A methionine lay exposed on the helical face of the flagellar export chaperone FlgN from Desulfomicrobiaceae, its flexible, oily side chain sharing the site with several leucines, a second methionine and a scattering of charged residues. This face was the target for a 63-residue minibinder. All structures and outcomes described here were computed, so they are plausible predictions that no experiment has checked.

The target sequence: MEQLVVQSISRQAKGAQLLAMLLEEEHRLLRAGTPQAVAGVELMVQELVRQLAAERALVRRLLGGLGVERVGDLMAQMEEGSRAKCQEWLQALEAGEQKSARQSMINMDLAEALLQQTRGLLARIQRDVLPRESHVYTARGMWQRRAPDAALVHGRL

The starting binder: MITAEDVLKMIEENLDADDLMEILLDALEEDVEESDGSLDEALDNWIEAIEIIKKFRKKKKKK

Backbone model:
Amino acid sequence: MEQLVVQSISRQAKGAQLLAMLLEEEHRLLRAGTPQAVAGVELMVQELVRQLAAERALVRRLLGGLGVERVGDLMAQMEEGSRAKCQEWLQALEAGEQKSARQSMINMDLAEALLQQTRGLLARIQRDVLPRESHVYTARGMWQRRAPDAALVHGRL
Amino acid sequence: MITAEDVLKMIEENLDADDLMEILLDALEEDVEESDGSLDEALDNWIEAIEIIKKFRKKKKKK
């Protein structure tokens, strides 16, 4: 049971690292103007996020079977060697999550900037109207089109 | 599955870094789509393979 928790945390740490690496490649693909490749990477990112959430749910289930609420409570019961290894994985997980969050925001800012360039070009052609793509979405409709982030509130709304 | 060793061989065969990344990401997408919501033991391989390509890309760009 204890080893299954540590194994899950190690997979999560590696998954978070992979997530950050995919988001870095998404940035390059955005700059390269390759929307099909960006869409492919985004699908992988969304699935990886779902898998990370499933690993978190597994850990919660395992902790429940062990009668503790948090990984920290379990670590207090671990032998020193096992505790040190678990701490290392937890630190790697946090680092990967922070890096992923930062890169996701960078990618979102880049995507928005690219949309503004497109709108600027259309406005230069003639003074009709700037595209208003974002003005039509609603909270109800937009919610179903996006895979929910496991984070508390990371979406636009 | 494409391994980190396969990537090294393709680099020695003078394949382009962007083409290698595309091939790797297509293989990764297939692996991810076949997943049942659990993280795979192959994570170390994917991470290492991507890192090799990124390092190769940086060497070419700096030169």

That methionine, the target's Met44, met the binder's second helix, while the target's Met21 met the third. Each variant was built on the best design so far, the baseline, and compared with it.

The first change was Ile47Met, in the binder's third helix, where isoleucine nestled among the target's Lys14, Gln17, Leu18 and Met21. Introducing it was predicted to lower binding sharply. The variant had no reliable bound position, so its contacts could not be read. A compact, branched side chain probably suited this spot better than a long, flexible one.

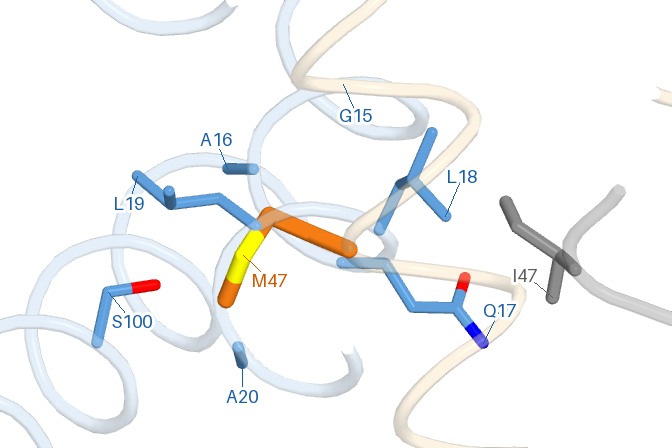
Ile47Met overlaid on the baseline's pose, with the old side chain gray, the new one orange, and target residues including Gln17 and Leu18 blue. In every panel, a dashed line is a polar contact in that particular model; a bond that most other predictions lack is treated as absent in the text.

Further along that helix, Arg57Lys replaced an arginine that formed a salt bridge with the target's Glu25 and lay against its Arg28, despite their like charges. There was reason to expect much weaker binding. No convincing complex emerged. Since lysine kept the positive charge, arginine's reach or its flat, hydrogen-bonding tip may have been what mattered.

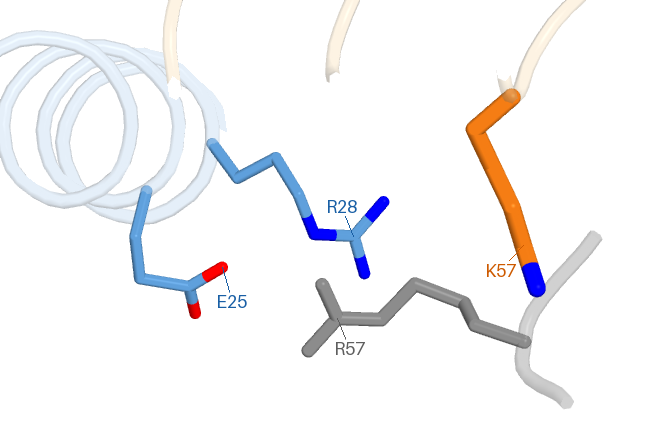
Arg57Lys overlaid on the baseline's pose, beside the target's Glu25 and Arg28.

Glu29Lys and Glu51Lys reversed two binder charges together. Glu29 had rested on the target's Met44, while Glu51 hydrogen-bonded to the target's Gln17 and touched its Met21. Affinity was estimated to be close to the baseline's, and neither change was kept. Lys29 only grazed Met44, and Lys51 stayed on Met21 without the hydrogen bond, suggesting that this bond was dispensable.

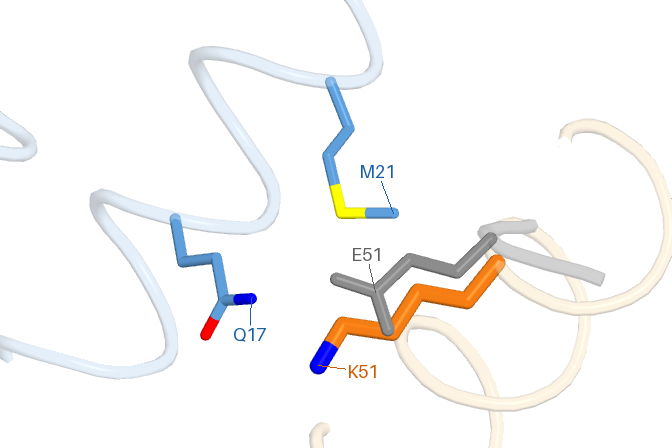
Glu51Lys with the target's Gln17 and Met21.

In the second helix, Asp18Leu removed an aspartate that paired with the target's Arg28. This change was predicted to reduce binding greatly, and the binder could no longer be placed with confidence. Leucine cannot form a salt bridge, so it plausibly left Arg28 without a counter-charge next to the binder's own Arg57.

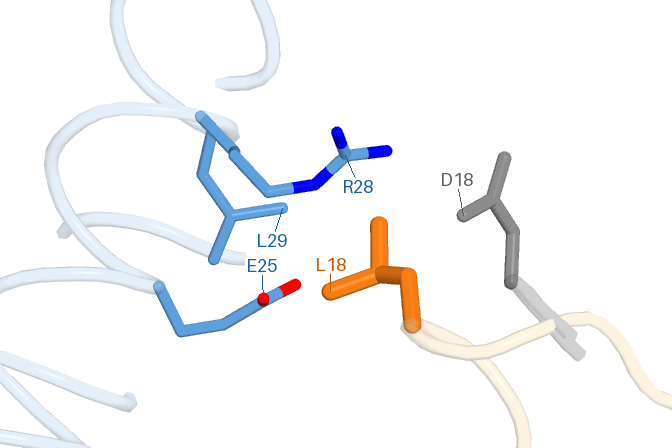
Asp18Leu overlaid on the baseline's pose, near the target's Glu25, Arg28 and Leu29.

A turn away, Met21Ile altered the binder's own Met21, which leaned on the target's Glu25. The calculations gave reason to expect far weaker binding. They offered no dependable contacts, but isoleucine, shorter and branched near the backbone, may have been unable to lie along the glutamate as methionine had.

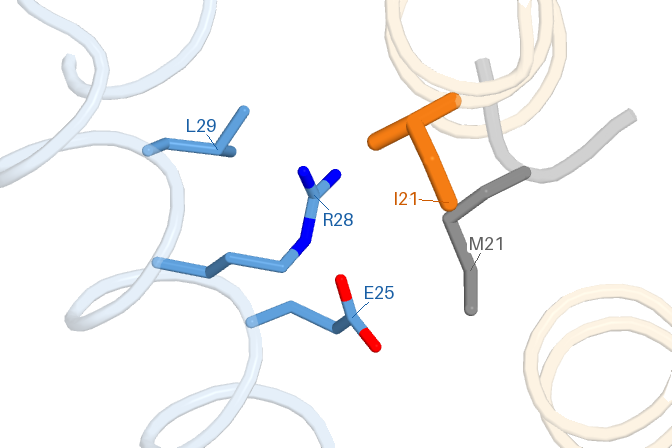
The binder's Met21Ile change, with the target's Glu25, Arg28 and Leu29.

Leu25Phe enlarged a second-helix leucine that touched the target's Glu25 and Met44. The variant's estimated affinity was lower than the baseline's. The ring kept both neighbors and also reached the target's Leu22 and Val41, so the contacts alone did not explain the decline.

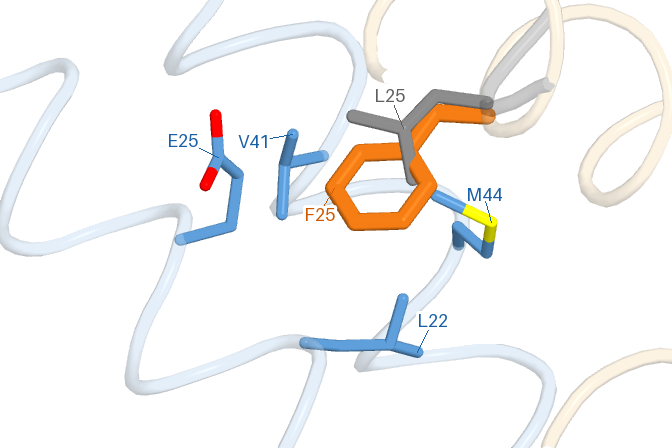
Leu25Phe among the target's Leu22, Glu25, Val41 and Met44.

Leu43Ala trimmed a third-helix leucine that covered the target's Arg11, Lys14 and Gly15. Introducing alanine was predicted to cut binding severely, and left the bound arrangement uncertain. Glycine leaves a hollow on a helix, here flanked by the hydrocarbon stems of arginine and lysine, and alanine was probably too small to fill it.

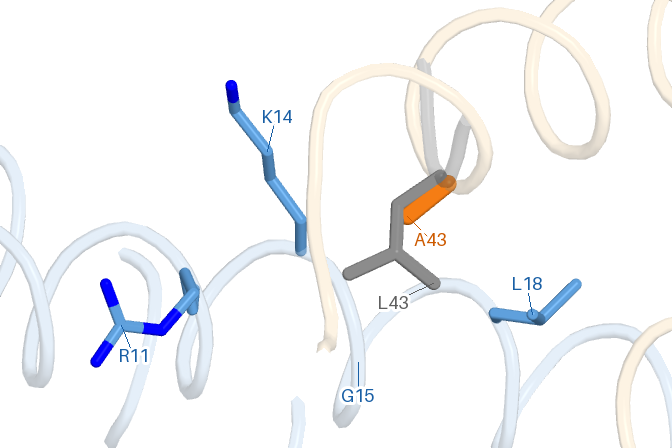
Leu43Ala facing the target's Arg11, Lys14, Gly15 and Leu18.

Leu43Glu changed the same leucine, this time alongside Asp44Gln, which replaced an aspartate salt-bridged to the target's Lys14. Much weaker binding was to be expected from the pair. No trustworthy structure of the complex resulted. Burying a charge where leucine had sat, losing the salt bridge, or both could have been responsible.

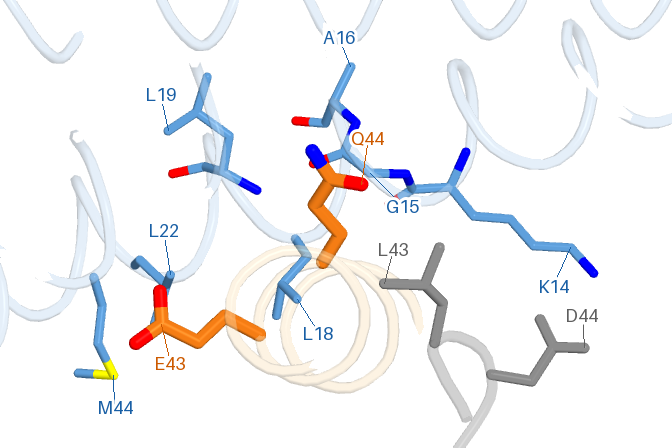
Leu43Glu and Asp44Gln overlaid on the baseline's pose, near the target's Lys14, Gly15 and Leu18.

Val32Leu lengthened a second-helix valine that sat against the target's Glu47. Affinity was estimated to be higher, and this variant became the baseline. Leu32 settled on the target's Met44 instead, and the binder's Leu28 gained contact with the target's Leu18. Methionine likely made a better partner for a nonpolar side chain, and leucine's greater preference for helices may also have helped.

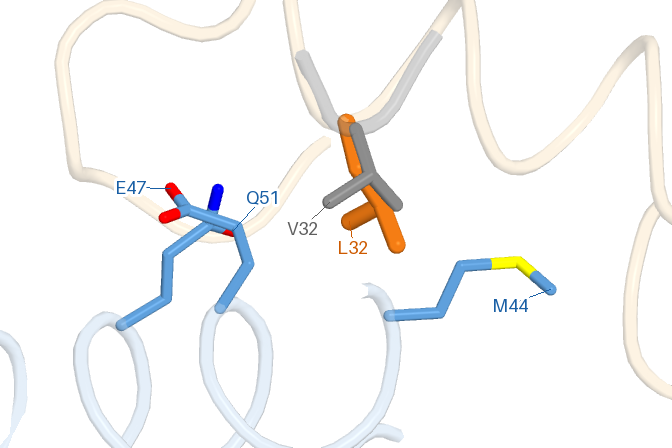
Val32Leu with the target's Met44, Glu47 and Gln51.

Leu39His lay in the loop between the binder's second and third helices, where leucine now touched the target's Arg11, Gln51, Leu52 and Glu55. Introducing histidine was predicted to lower binding steeply. With no credible placement to inspect, one possible reason was that a rigid, polar ring fitted poorly in the space leucine had occupied.

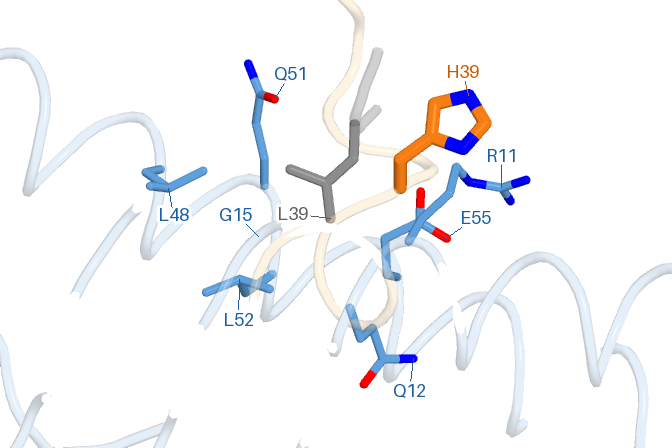
Leu39His overlaid on the baseline's pose, near the target's Arg11, Gln51, Leu52 and Glu55.

Leu25Phe was then tried on the baseline carrying Leu32, in which Leu25 touched only the target's Met44. There was reason to expect neither stronger nor weaker binding, and leucine stayed. The ring again spanned the target's Leu22, Glu25, Val41 and Met44, and the binder's Lys61 no longer sat near the target's like-charged Arg28. In neither background did touching more of the target bring a predicted gain.

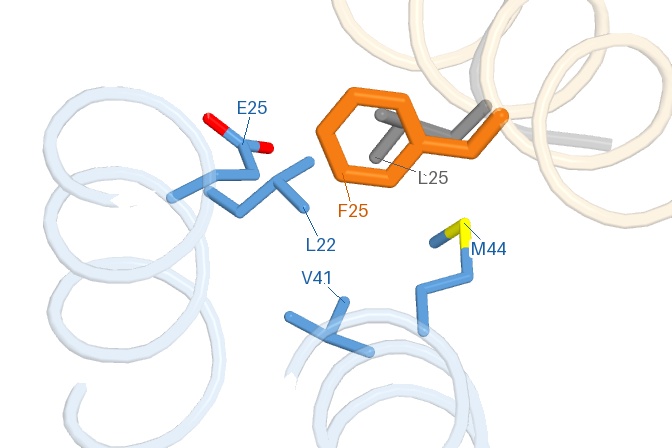
Leu25Phe in the Leu32 background, with the target's Leu22, Glu25, Val41 and Met44.

Arg57Leu put a nonpolar side chain in place of the arginine that bridged to the target's Glu25 and lay along its Arg28. Estimated affinity fell far below the baseline's, with no well-defined complex. Taken with the lysine variant, this suggested that the position needed both arginine's charge and its shape.

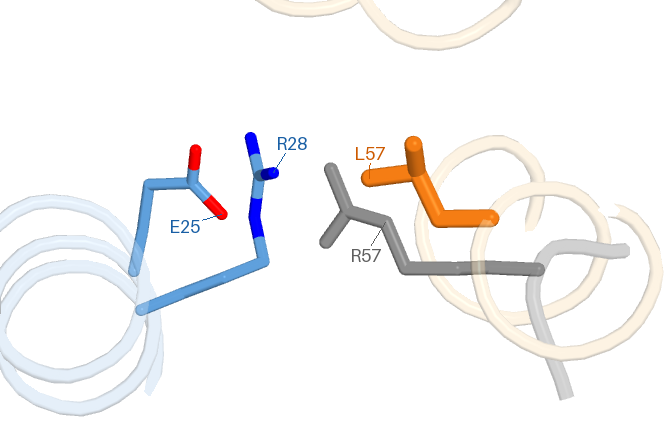
Arg57Leu beside the target's Glu25 and Arg28.

Ile2Leu and Leu39Phe came together. The binder's Ile2 had no lasting contact with the target, whereas Leu39 sat among the target's Arg11, Gln51, Leu52 and Glu55. Introducing both was predicted to weaken binding greatly. Leu2 remained uninvolved, while Phe39 kept leucine's neighbors and added the target's Gly15 and Leu48. Crowding by the ring was conceivable, but the contacts did not account for the loss, and neither change was tested alone.

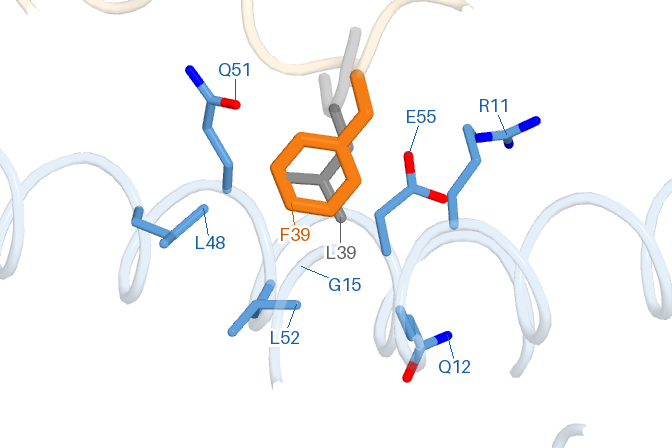
Leu39Phe among target residues including Arg11, Gly15, Leu48 and Leu52.

Next door in the loop, Ser38Leu replaced a serine that just brushed the target's Gln51 and Glu55. There was reason to expect stronger binding, and the change joined Leu32 in the baseline. Leu38 pressed against the target's Gln51 and Leu52, probably covering nonpolar surface that serine could not. The binder's Asp40 also gained a salt bridge to the target's Lys14, while its Leu28 and Leu39 let go of the target's Leu18 and Arg11, respectively.

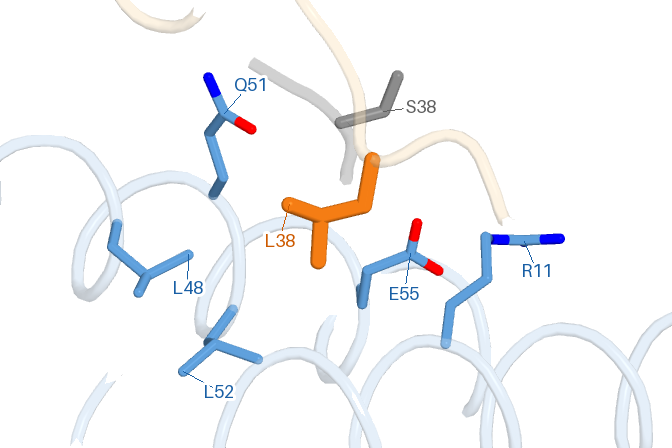
Ser38Leu, with the earlier binder overlaid on the new pose, near the target's Gln51, Leu52 and Glu55.

Glu29Arg and Lys54Arg placed an arginine on each contacting helix. Glu29 had touched the target's Met44, and Lys54 had formed a salt bridge with its Glu24. This variant's affinity was estimated to exceed the baseline's, so both changes were carried forward. Arg29 stayed on Met44. Arg54 kept the bridge, lay against the target's Met21 and hydrogen-bonded to its backbone, while the binder's Leu28 shifted from the target's Leu22 to Leu18. Arginine's broader tip offered a plausible explanation, though the gain could not be assigned to either position.

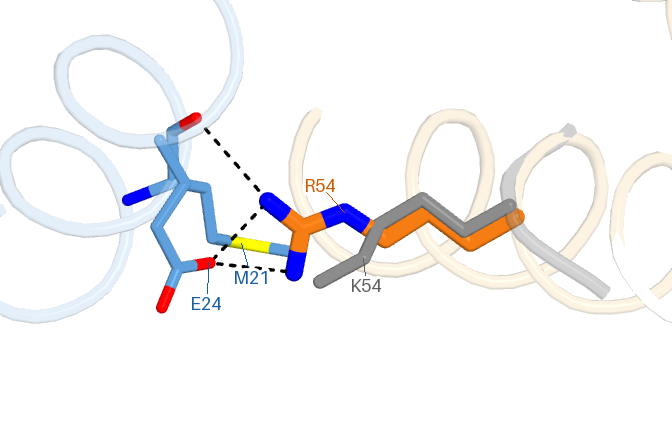
Lys54Arg with the target's Met21 and Glu24.

Arg29Asp, Leu43Trp and Arg57Tyr altered three parts of the interface at once. On the target, Arg29 had touched Met44, Leu43 had covered Arg11 and Lys14, and Arg57 had engaged Glu25 and Arg28. Introducing the trio was predicted to lower binding drastically, and no binding mode could be trusted. Earlier variants made the bulky tryptophan and the loss of Arg57 reasonable suspects, without clearing the aspartate.

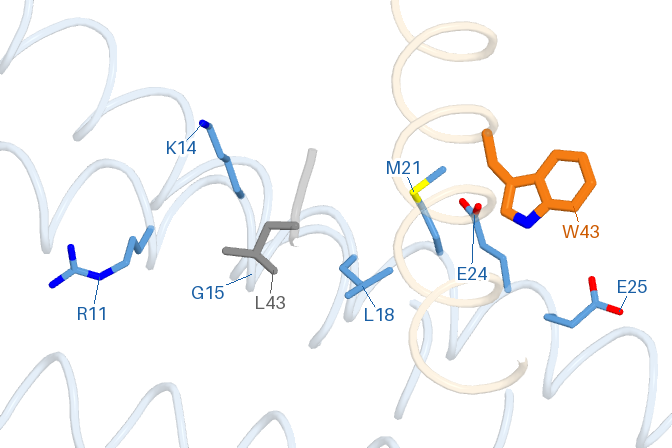
Leu43Trp overlaid on the baseline's pose, with target residues including Arg11, Lys14, Gly15 and Leu18.

Leu15Met, Glu33Lys and Leu39Lys changed two loop leucines and a second-helix glutamate. None was in steady contact with the target in this baseline, including Leu39. There was reason to expect tighter binding, and all three changes were kept. The new side chains made no lasting contacts either, and the binder's Leu28 and Leu38 lost touch with the target's Leu18 and Arg11, respectively, so the contacts left the gain unexplained. Position 39 may have become more tolerant once it no longer rested on the target.

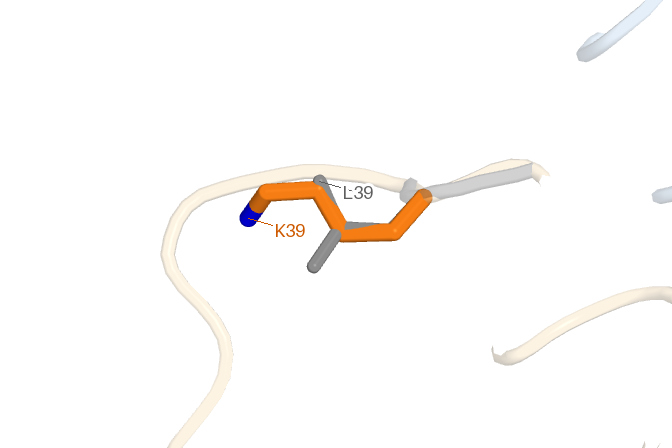
Leu39Lys, with no target residue close enough to be drawn.

That variant was the best design overall, and was predicted to bind far better than the start. It carried Leu15Met, Glu29Arg, Val32Leu, Glu33Lys, Ser38Leu, Leu39Lys and Lys54Arg, and its interface was modelled with confidence.

The final binder: MITAEDVLKMIEENMDADDLMEILLDALREDLKESDGLKDEALDNWIEAIEIIRKFRKKKKKK

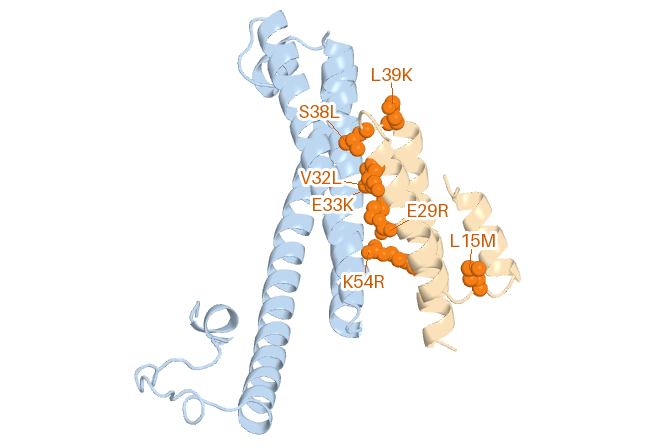
The whole final complex, with the target pale blue, the binder pale orange, and side chains that differ from the start as orange spheres.

Against this target, the predictions favored a nonpolar center with matched charges around it. The binder's Leu25, Leu28, Arg29 and Leu32 gathered around the target's Met44, while Trp46 covered the target's Leu18, and Ile47 and Ile50 met its Met21. Leucine suited binder position 43, against the target's Arg11 and Lys14, and position 38, against its Gln51 and Leu52. At the edges, the favored design offered Asp40 and Asp44 to the target's Lys14, and Arg54 and Arg57 to its Glu24 and Glu25.

The predictions also favored leaving the binder's Asp18, Met21, Leu43, Ile47 and Arg57 alone, since even conservative swaps at positions 21, 47 and 57 were very costly. They argued against rings at position 39 while it lay against the target, and gave no reason to put phenylalanine at 25. A side chain's fit to its particular neighbors appeared to matter more than how many of them it touched.